The binder covers a patch of a helix-turn-helix transcriptional regulator from Eubacteriales, made up of a charged helix, the loop that follows it and the edges of neighboring helices. The binder is an antibody Fv, numbered sequentially along each chain. All structures and outcomes here are computed, with each effect on binding judged from a prediction model's assessment of the interface.

Target: MFSKTIFGERIKELRKSHSLTQQDVAAHLHLTRTQVSDMENGKSTTSIERLYMLTLYFDVSADYLLGLSDEPKRR

Starting design: VH: QVQLKQSDAELVKPGASVKISCKASGYTFTNAAMHWVKQKPEQGLDWIGYILPRLGLIKYNEKFKDKVTLTADKSSSTASMHLNSLTSEDSAVYFCKRGYYNSDYWGQGTTLTVSS VL: DILMTQSHKFMSTSVGDRVSITCKASQDVDDELAWYQQKPGRSPKVLIYSATKRATGVPDRFTGSGSGTDFTLTISNVQSEDLTDYFCQQDYDYPRTFGVGTKLELK

A model of the two together, with the target as the first chain:
């Protein structure tokens, strides 16, 4: 069961733990700040390509971002 | 347990340079950004910048861009802040801190005194 | 730069009371606001992040509210150890900026 809310919350918490702004994430993903805000608030998702970029950016597993695991470590 | 241990207090003369270090333990050093904050007793807190070691990303507060250089040594899990051309305005307590999920961790602070 | 204003540098209260500390941003910072506590000679400690979320290990007598420009830290049932300094900080835009702080004192 995929949840846009869980996806967005995990991205927001990862961003805050790295002490980055929405503009930092937007620049990395080639999105606008509004698009990042919408994603964090559970209003939209993103492409598989951007999901891949997020896993490398935050060094977390795709399973964690997708809500398939509560373990953020990549493996 | 996460710990950030900063280098000892420094007493230096105007015009000198100093390096303040912050050694991390209890987590994988590269997994979190390291931030630096300046605190003067009557002027509150100033954010200096961050370094994210895994990606080599560095961001400075423009106020400190010509004063400060941030580095990280992954092999020793140590972040460092170099301050140049010291004046009495640089006398302060300097903190390293890191972010993590729903909490943060701060070093104990390093007092820098620039005597004129 | 986003100016963070804490209108009261000092506030007086009594143990057991309820007190509210305010913080106003010079522009909309959404929910990108944290509250810190700092005791003399110690490093700051985060109490509230994302405007309303309590950090790990923080007693539930601390609550955060607000969004946009107006934010409040409320301490219910004030304890003697709560009589210290409190700062807000925004992390919406660079440079990240702090309020000058509010010192909570015994009435």
């Amino acid at each position: 069961m995929f949840s846009k809310t869980i996806f967005g919350e995990r991205i927001k918490e990862l961003r805050k733990s790295h002490s980055l702004t929405q503009q930092d994430v937007a620049a990395h993903l080639h999105l606008t700040r509004t698009q990042v805000s919408d994603m964090e608030n559970g209003k939209s998702t993103t492409s598989i390509e951007r999901l891949y970029m997020l896993t490398l950016y935050f060094d977390v597993s795709a399973d964690y971002l997708l809500g398939l695991s509560d373990e953020p470590k990549r493996r | 347990q996460v710990q950030l241990k900063q280098s000892d207090a420094e007493l230096v003369k105007p015009g000198a340079s100093v390096k303040i270090s912050c050694k991390a333990s209890g987590y994988t050093f590269t997994n979190a950004a390291m931030h630096w904050v300046k605190q003067k007793p009557e002027q509150g807190l100033d954010w200096i910048g961050y370094i994210l070691p895994r990606l080599g990303l560095i961001k400075y507060n423009e106020k400190f861009k010509d004063k400060v250089t941030l580095t990280a040594d992954k092999s020793s899990s140590t972040a460092s802040m170099h301050l140049n051309s010291l004046t009495s305005e640089d006398s302060a307590v300097y903190f390293c801190k890191r972010g993590y999920y729903n909490s943060d961790y701060w070093g104990q602070g390093t007092t820098l005194t620039v005597s004129s | 730069d986003i100016l963070m204003t804490q209108s009261h540098k000092f506030m007086s209260t009594s143990v057991g009371d309820r007190v509210s500390i305010t913080c106003k941003a010079s522009q909309d910072v959404d929910d990108e606001l944290a509250w810190y506590q700092q005791k003399p000679g110690r490093s700051p400690k985060v109490l509230i992040y994302s405007a309303t979320k309590r950090a790990t290990g923080v007693p539930d007598r601390f609550t955060g509210s607000g969004s946009g420009t107006d934010f409040t830290l409320t301490i219910s049932n004030v304890q003697s150890e709560d009589l210290t300094d409190y700062f807000c900080q925004q992390d919406y835009d660079y440079p990240r900026t702090f309020g000058v702080g509010t010192k909570l004192e015994l009435k």

Antibody residues are labeled heavy-chain or light-chain, and unlabeled residues belong to the target. Each step is compared with the working design, the best so far.

Step 1 makes heavy-chain N31K + heavy-chain L55Y + light-chain D93Y. The asparagine's backbone hydrogen-bonds to H18, the leucine packs against Y57, and the aspartate grazes T21, Q23 and R33. The calculation strongly disfavors the set. No reliable pose emerges, so crowding by the larger side chains is only a guess.

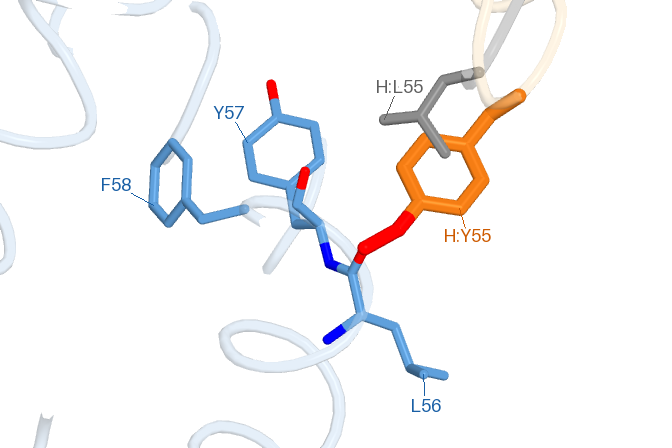
Heavy-chain L55Y near L56, Y57 and F58, with the old side chain gray, the new one orange and target residues blue. In every panel, a dashed line is a polar contact in that particular model; the text goes by what most predictions agree on, which may be fewer bonds.

Step 2, heavy-chain Y101W, enlarges a ring that rests on E13. Predicted binding is essentially unchanged, and the tyrosine stays. Tryptophan rests on the same residue, so the extra surface apparently adds little.

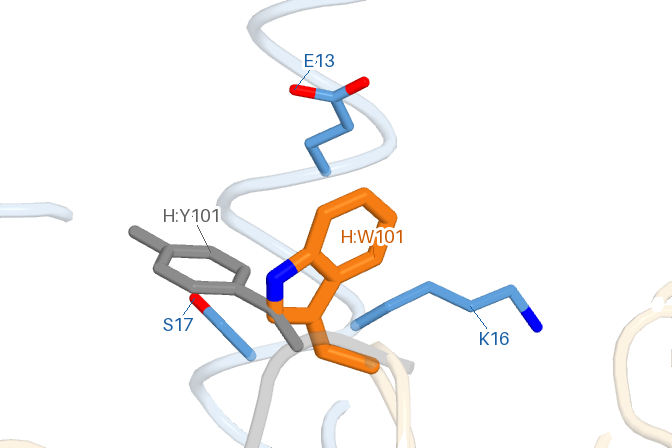
Heavy-chain Y101W beside E13, K16 and S17, with the old binder laid onto the new pose.

Step 3 combines heavy-chain L52R + heavy-chain I58L + light-chain D93S. The leucine packs against H18, the isoleucine has no consistent contact, and the aspartate lies at the rim. The variant is predicted to bind more tightly and becomes the working design. The new residues touch little, but light-chain D30 gains a salt bridge to R33 and light-chain Y92 a hydrogen bond to it. Heavy-chain Y50 shifts from L20 to S19, and heavy-chain R54 loses its backbone bonds to L56 and Y57. The benefit may be indirect and cannot be assigned to one edit.

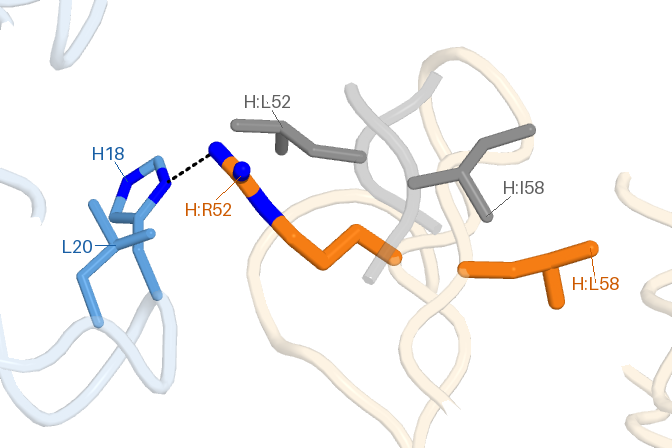
Heavy-chain L52R + heavy-chain I58L, with H18 and L20.

In step 4, heavy-chain Y100F removes the hydroxyl from a ring that skims E13. The calculation is indifferent, and the edit is dropped. Phenylalanine only brushes K16, suggesting that the hydroxyl matters little.

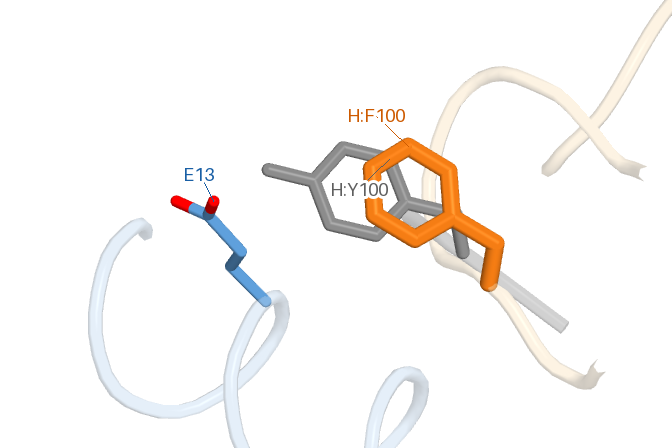
Heavy-chain Y100F near E13.

Step 5, heavy-chain A33L, enlarges a residue in light contact with S17, H18 and S19. It is predicted to destabilize the complex greatly. Leucine packs against H18, S19 and L20, but heavy-chain H35 switches its hydrogen bond to the S19 backbone, heavy-chain Y50 loses its packing on S19, and light-chain D30 loses its bridge to R33. The added bulk probably displaces the target loop.

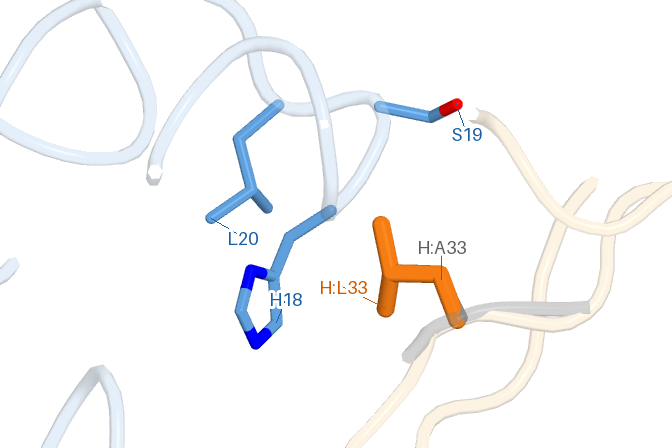
Heavy-chain A33L against H18, S19 and L20, with the old binder laid onto the new pose.

Step 6 makes light-chain E32L + S93G + Y94S. The glutamate forms salt bridges with R15 and K16, though it lies near E40. The serine grazes T21, while the tyrosine packs on T21 and D24 and hydrogen-bonds to D24. Predicted binding is much weaker. The model cannot place the binder confidently, plausibly because charge pairing and aromatic packing are removed together.

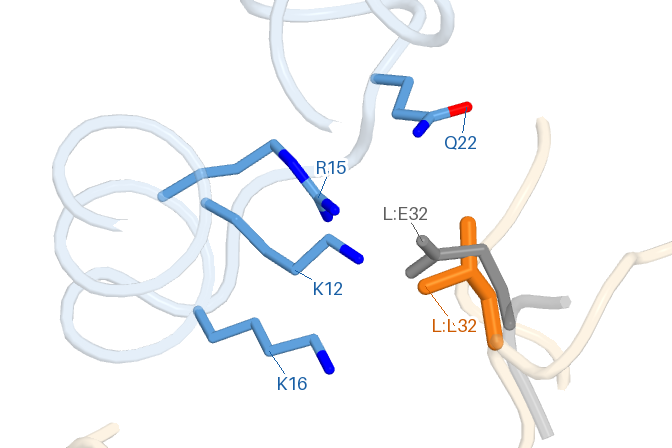
Light-chain E32L among K12, R15, K16 and Q22.

Step 7 is light-chain D30T + D91W + Y92W. The first aspartate pairs with R33 and hydrogen-bonds to S37, the second pairs with K16, and the tyrosine packs on and hydrogen-bonds to R33. This set is heavily disfavored by the calculation. The pose is uncertain, but trading acids for neutral or bulky groups probably suits this basic surface poorly.

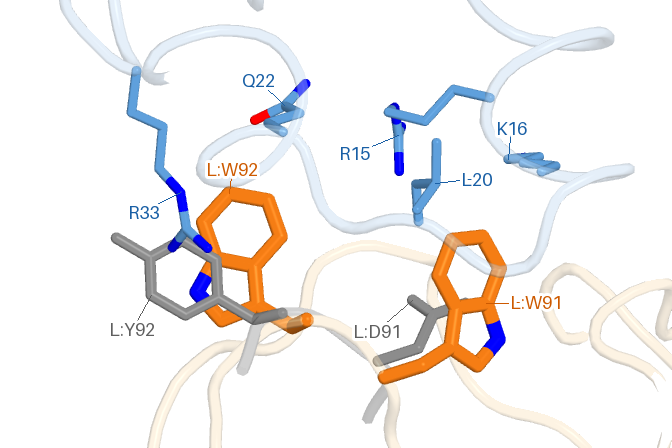
Light-chain D91W + Y92W, with R15, K16, L20, Q22 and R33.

Step 8, heavy-chain Y100H, changes the ring that skims E13. The variant is predicted to bind more weakly. Histidine lightly touches K16 and S17, and such faint contacts do not explain the loss.

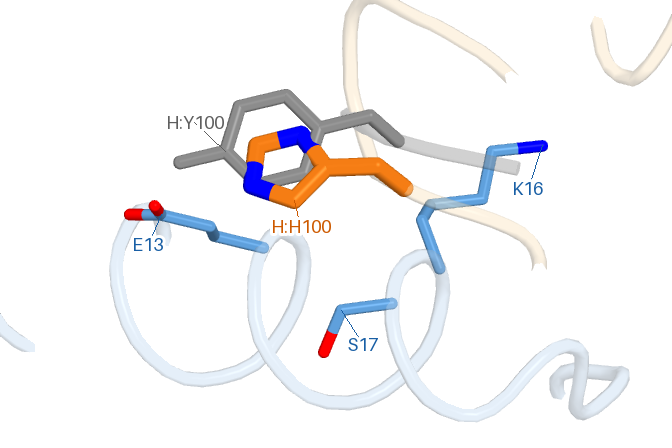
Heavy-chain Y100H near E13, K16 and S17.

In step 9, light-chain Y92F takes the hydroxyl from the ring that packs on and hydrogen-bonds to R33. The edit is predicted to stabilize the complex and joins the working design. The packing survives, while the hydrogen bond and the bridge from light-chain D30 to R33 disappear. Those polar contacts seem dispensable, perhaps because water serves the arginine equally well.

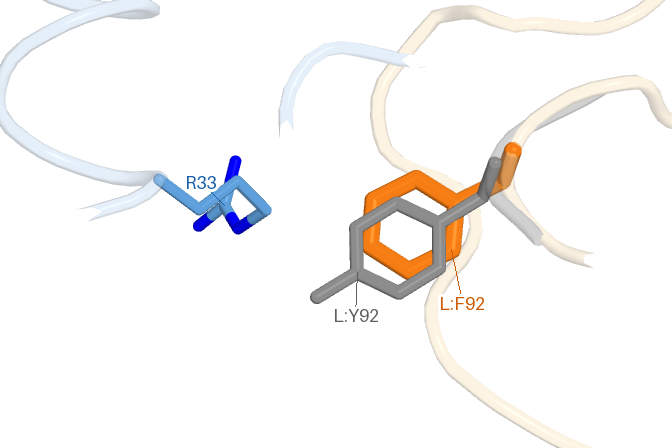
Light-chain Y92F against R33.

Step 10 brings heavy-chain Y50V + light-chain S50R + light-chain F92T. The tyrosine packs on S19, the serine grazes K12 and K16, and the phenylalanine packs on R33. The prediction is for far weaker binding. Arginine pairs with E9 but presses against the like-charged K12, while valine and threonine scarcely reach the target. Losing the packing of both rings is a plausible cause.

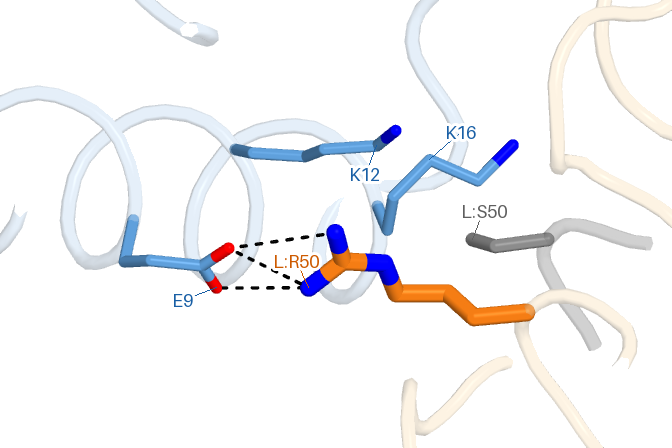
Light-chain S50R near E9, K12 and K16.

Step 11 makes heavy-chain R52L + light-chain F92Y + light-chain Y94R. The arginine now rests on L20, the phenylalanine on R33, and the tyrosine on T21 and D24. A large destabilization is predicted. Leucine meets Y57, the restored tyrosine bonds to R33, and the new arginine pairs with D24 but leaves T21. Heavy-chain H35 and Y50 also change or lose their hold on S19, so the new salt bridge may not compensate for a disturbed fit around the loop.

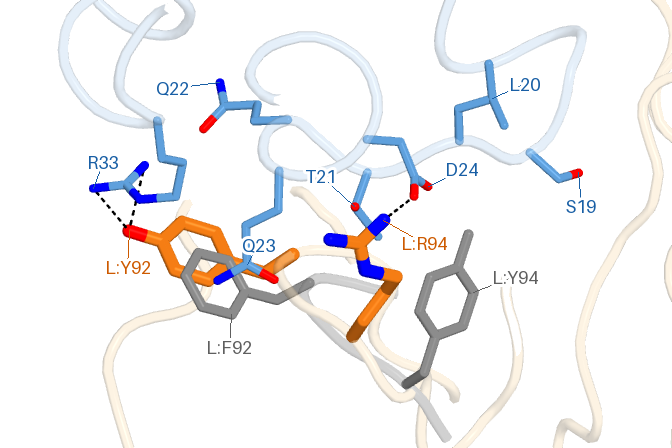
Light-chain F92Y + Y94R, with the stretch from S19 to D24 and R33.

Step 12 combines heavy-chain Y50N + light-chain D31E + light-chain E32K. The tyrosine packs on S19, the aspartate pairs with K12, and the glutamate pairs with R15 and K16. The calculation disfavors this by a wide margin and yields no dependable pose. A lysine facing R15 and K16 would be expected to repel them, though the other edits may contribute.

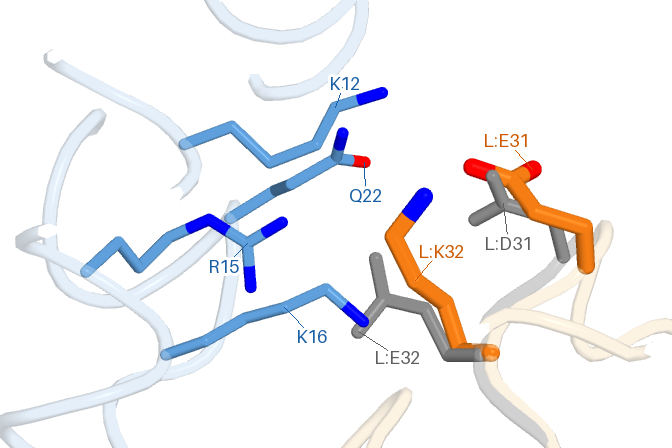
Light-chain D31E + E32K, with K12, R15, K16 and Q22.

Step 13, heavy-chain N31K + Y50D, replaces an asparagine that now skims S17 and the ring on S19. Predicted binding weakens. Lysine gains a salt bridge to D59, but aspartate hardly touches S19, again suggesting that the ring's packing is useful.

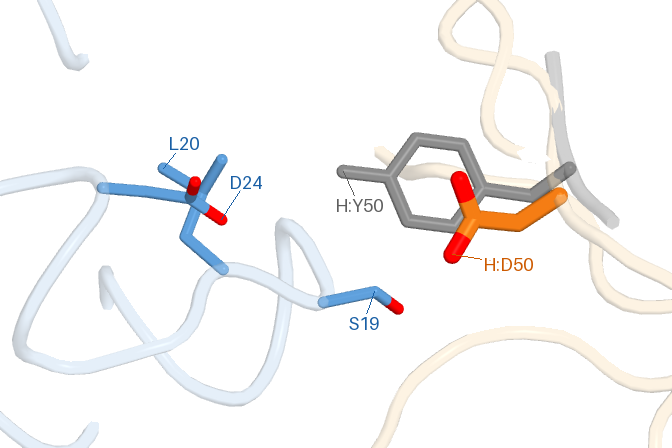
Heavy-chain Y50D near S19, L20 and D24.

Step 14, heavy-chain Y100T, shrinks a ring that now packs on S17. Predicted stability is about level, and tyrosine is retained. Threonine only brushes S17, so a ring appears unnecessary here, and the histidine result remains unexplained.

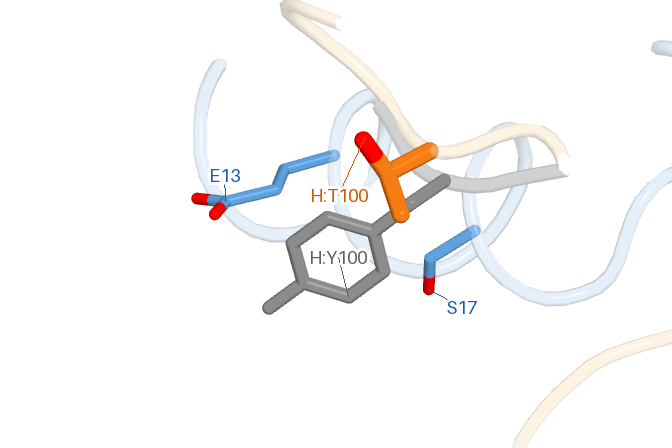
Heavy-chain Y100T near E13 and S17.

Step 15 makes light-chain D30S + F92I + R96F. The aspartate now just grazes Q22, R33 and S37, the phenylalanine packs on R33, and the arginine hydrogen-bonds to the S19 backbone. The calculation shows no clear preference, and the working design stands. Serine makes no lasting contact, isoleucine leaves R33, and the new phenylalanine packs on T21. A gain and a loss of packing may cancel.

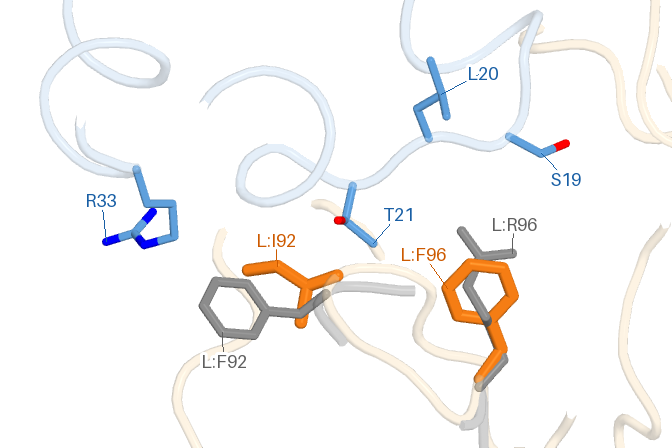
Light-chain F92I + R96F, with S19, L20, T21 and R33.

Step 16, light-chain D30H + E32Y, replaces that peripheral aspartate and the glutamate paired with R15 and K16. The variant is predicted to bind much more weakly. No trustworthy pose is found, as with the other replacements of this glutamate, which points to its charge without isolating it.

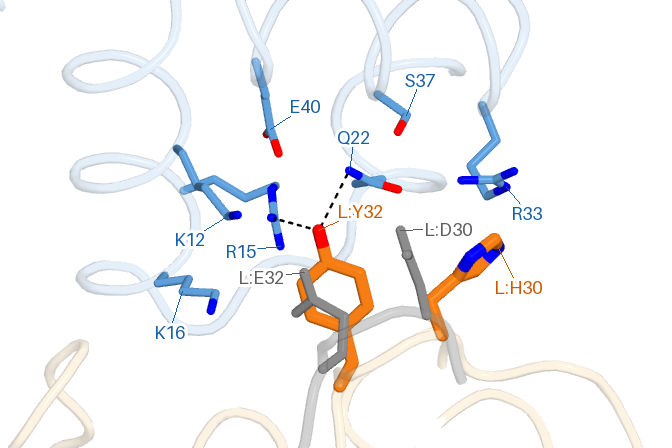
Light-chain D30H + E32Y, with K12, R15, K16, R33, S37 and E40.

Step 17 pairs heavy-chain R52L + light-chain R96F, replacing the arginines that touch L20 and the S19 backbone. The calculation favors the pair, and both edits enter the working design. Leucine packs on H18 and phenylalanine on T21. Heavy-chain R54 gains contacts with H18 and F58, and heavy-chain L55 packs on Y57. Nonpolar groups may fit this uncharged stretch better, although each edit appeared earlier in a set that brought no gain.

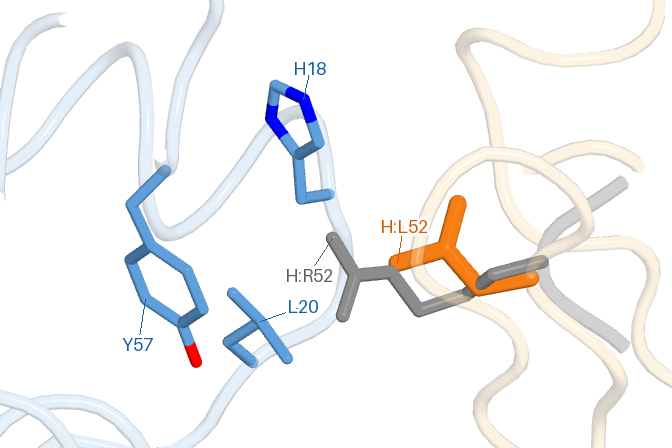
Heavy-chain R52L near H18, L20 and Y57.

Step 18 makes heavy-chain L52F + heavy-chain Y101F + light-chain S50R. The leucine packs on H18, the tyrosine on E13 and K16, and the serine grazes K16. Predicted binding holds roughly steady, so the edits are not kept. The phenylalanines pack on H18 and S17, respectively, and arginine pairs with E9 and E13. Its closeness to K12, and the loss of light-chain F92 packing on R33, may offset those bridges.

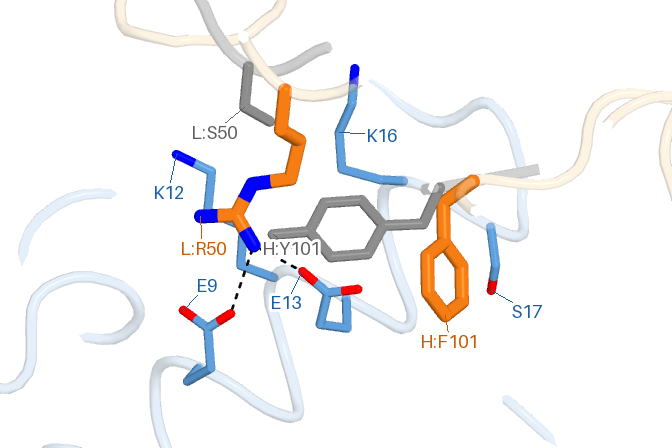
Heavy-chain Y101F + light-chain S50R, with E9, K12, E13, K16 and S17.

The best design comes from step 17 and carries heavy-chain I58L + light-chain Y92F + light-chain D93S + light-chain R96F, with heavy-chain position 52 back at leucine. It has a confidently modeled interface and is predicted to bind far more tightly than the start.

Final design: VH: QVQLKQSDAELVKPGASVKISCKASGYTFTNAAMHWVKQKPEQGLDWIGYILPRLGLLKYNEKFKDKVTLTADKSSSTASMHLNSLTSEDSAVYFCKRGYYNSDYWGQGTTLTVSS VL: DILMTQSHKFMSTSVGDRVSITCKASQDVDDELAWYQQKPGRSPKVLIYSATKRATGVPDRFTGSGSGTDFTLTISNVQSEDLTDYFCQQDFSYPFTFGVGTKLELK

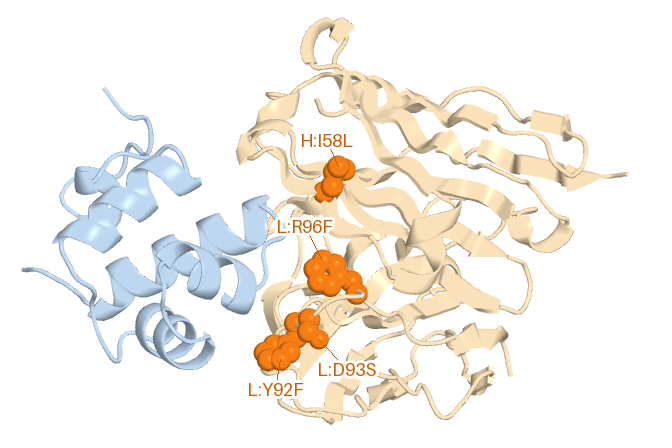
The whole final complex, with the target pale blue, the binder pale orange and side chains that differ from the start as orange spheres.

Against this target, the predictions favor acids at light-chain D31, E32 and D91, facing K12, R15 and K16. They favor aromatic packing at light-chain F92 on R33, light-chain Y94 on T21 and D24, light-chain F96 on T21, and heavy-chain Y50 on S19. Heavy-chain H35 hydrogen-bonds to S19, while heavy-chain L52, R54 and L55 cover H18 and the stretch from Y57 to D59. Much of this evidence comes from combined edits, but single edits support a small residue at heavy-chain 33, phenylalanine over tyrosine at light-chain 92, and some freedom at heavy-chain 100 and 101, apart from histidine at 100. The calculations argue against crowding the loop around S19, removing the acids that face the basic helix, or giving up ring packing in exchange for a new salt bridge.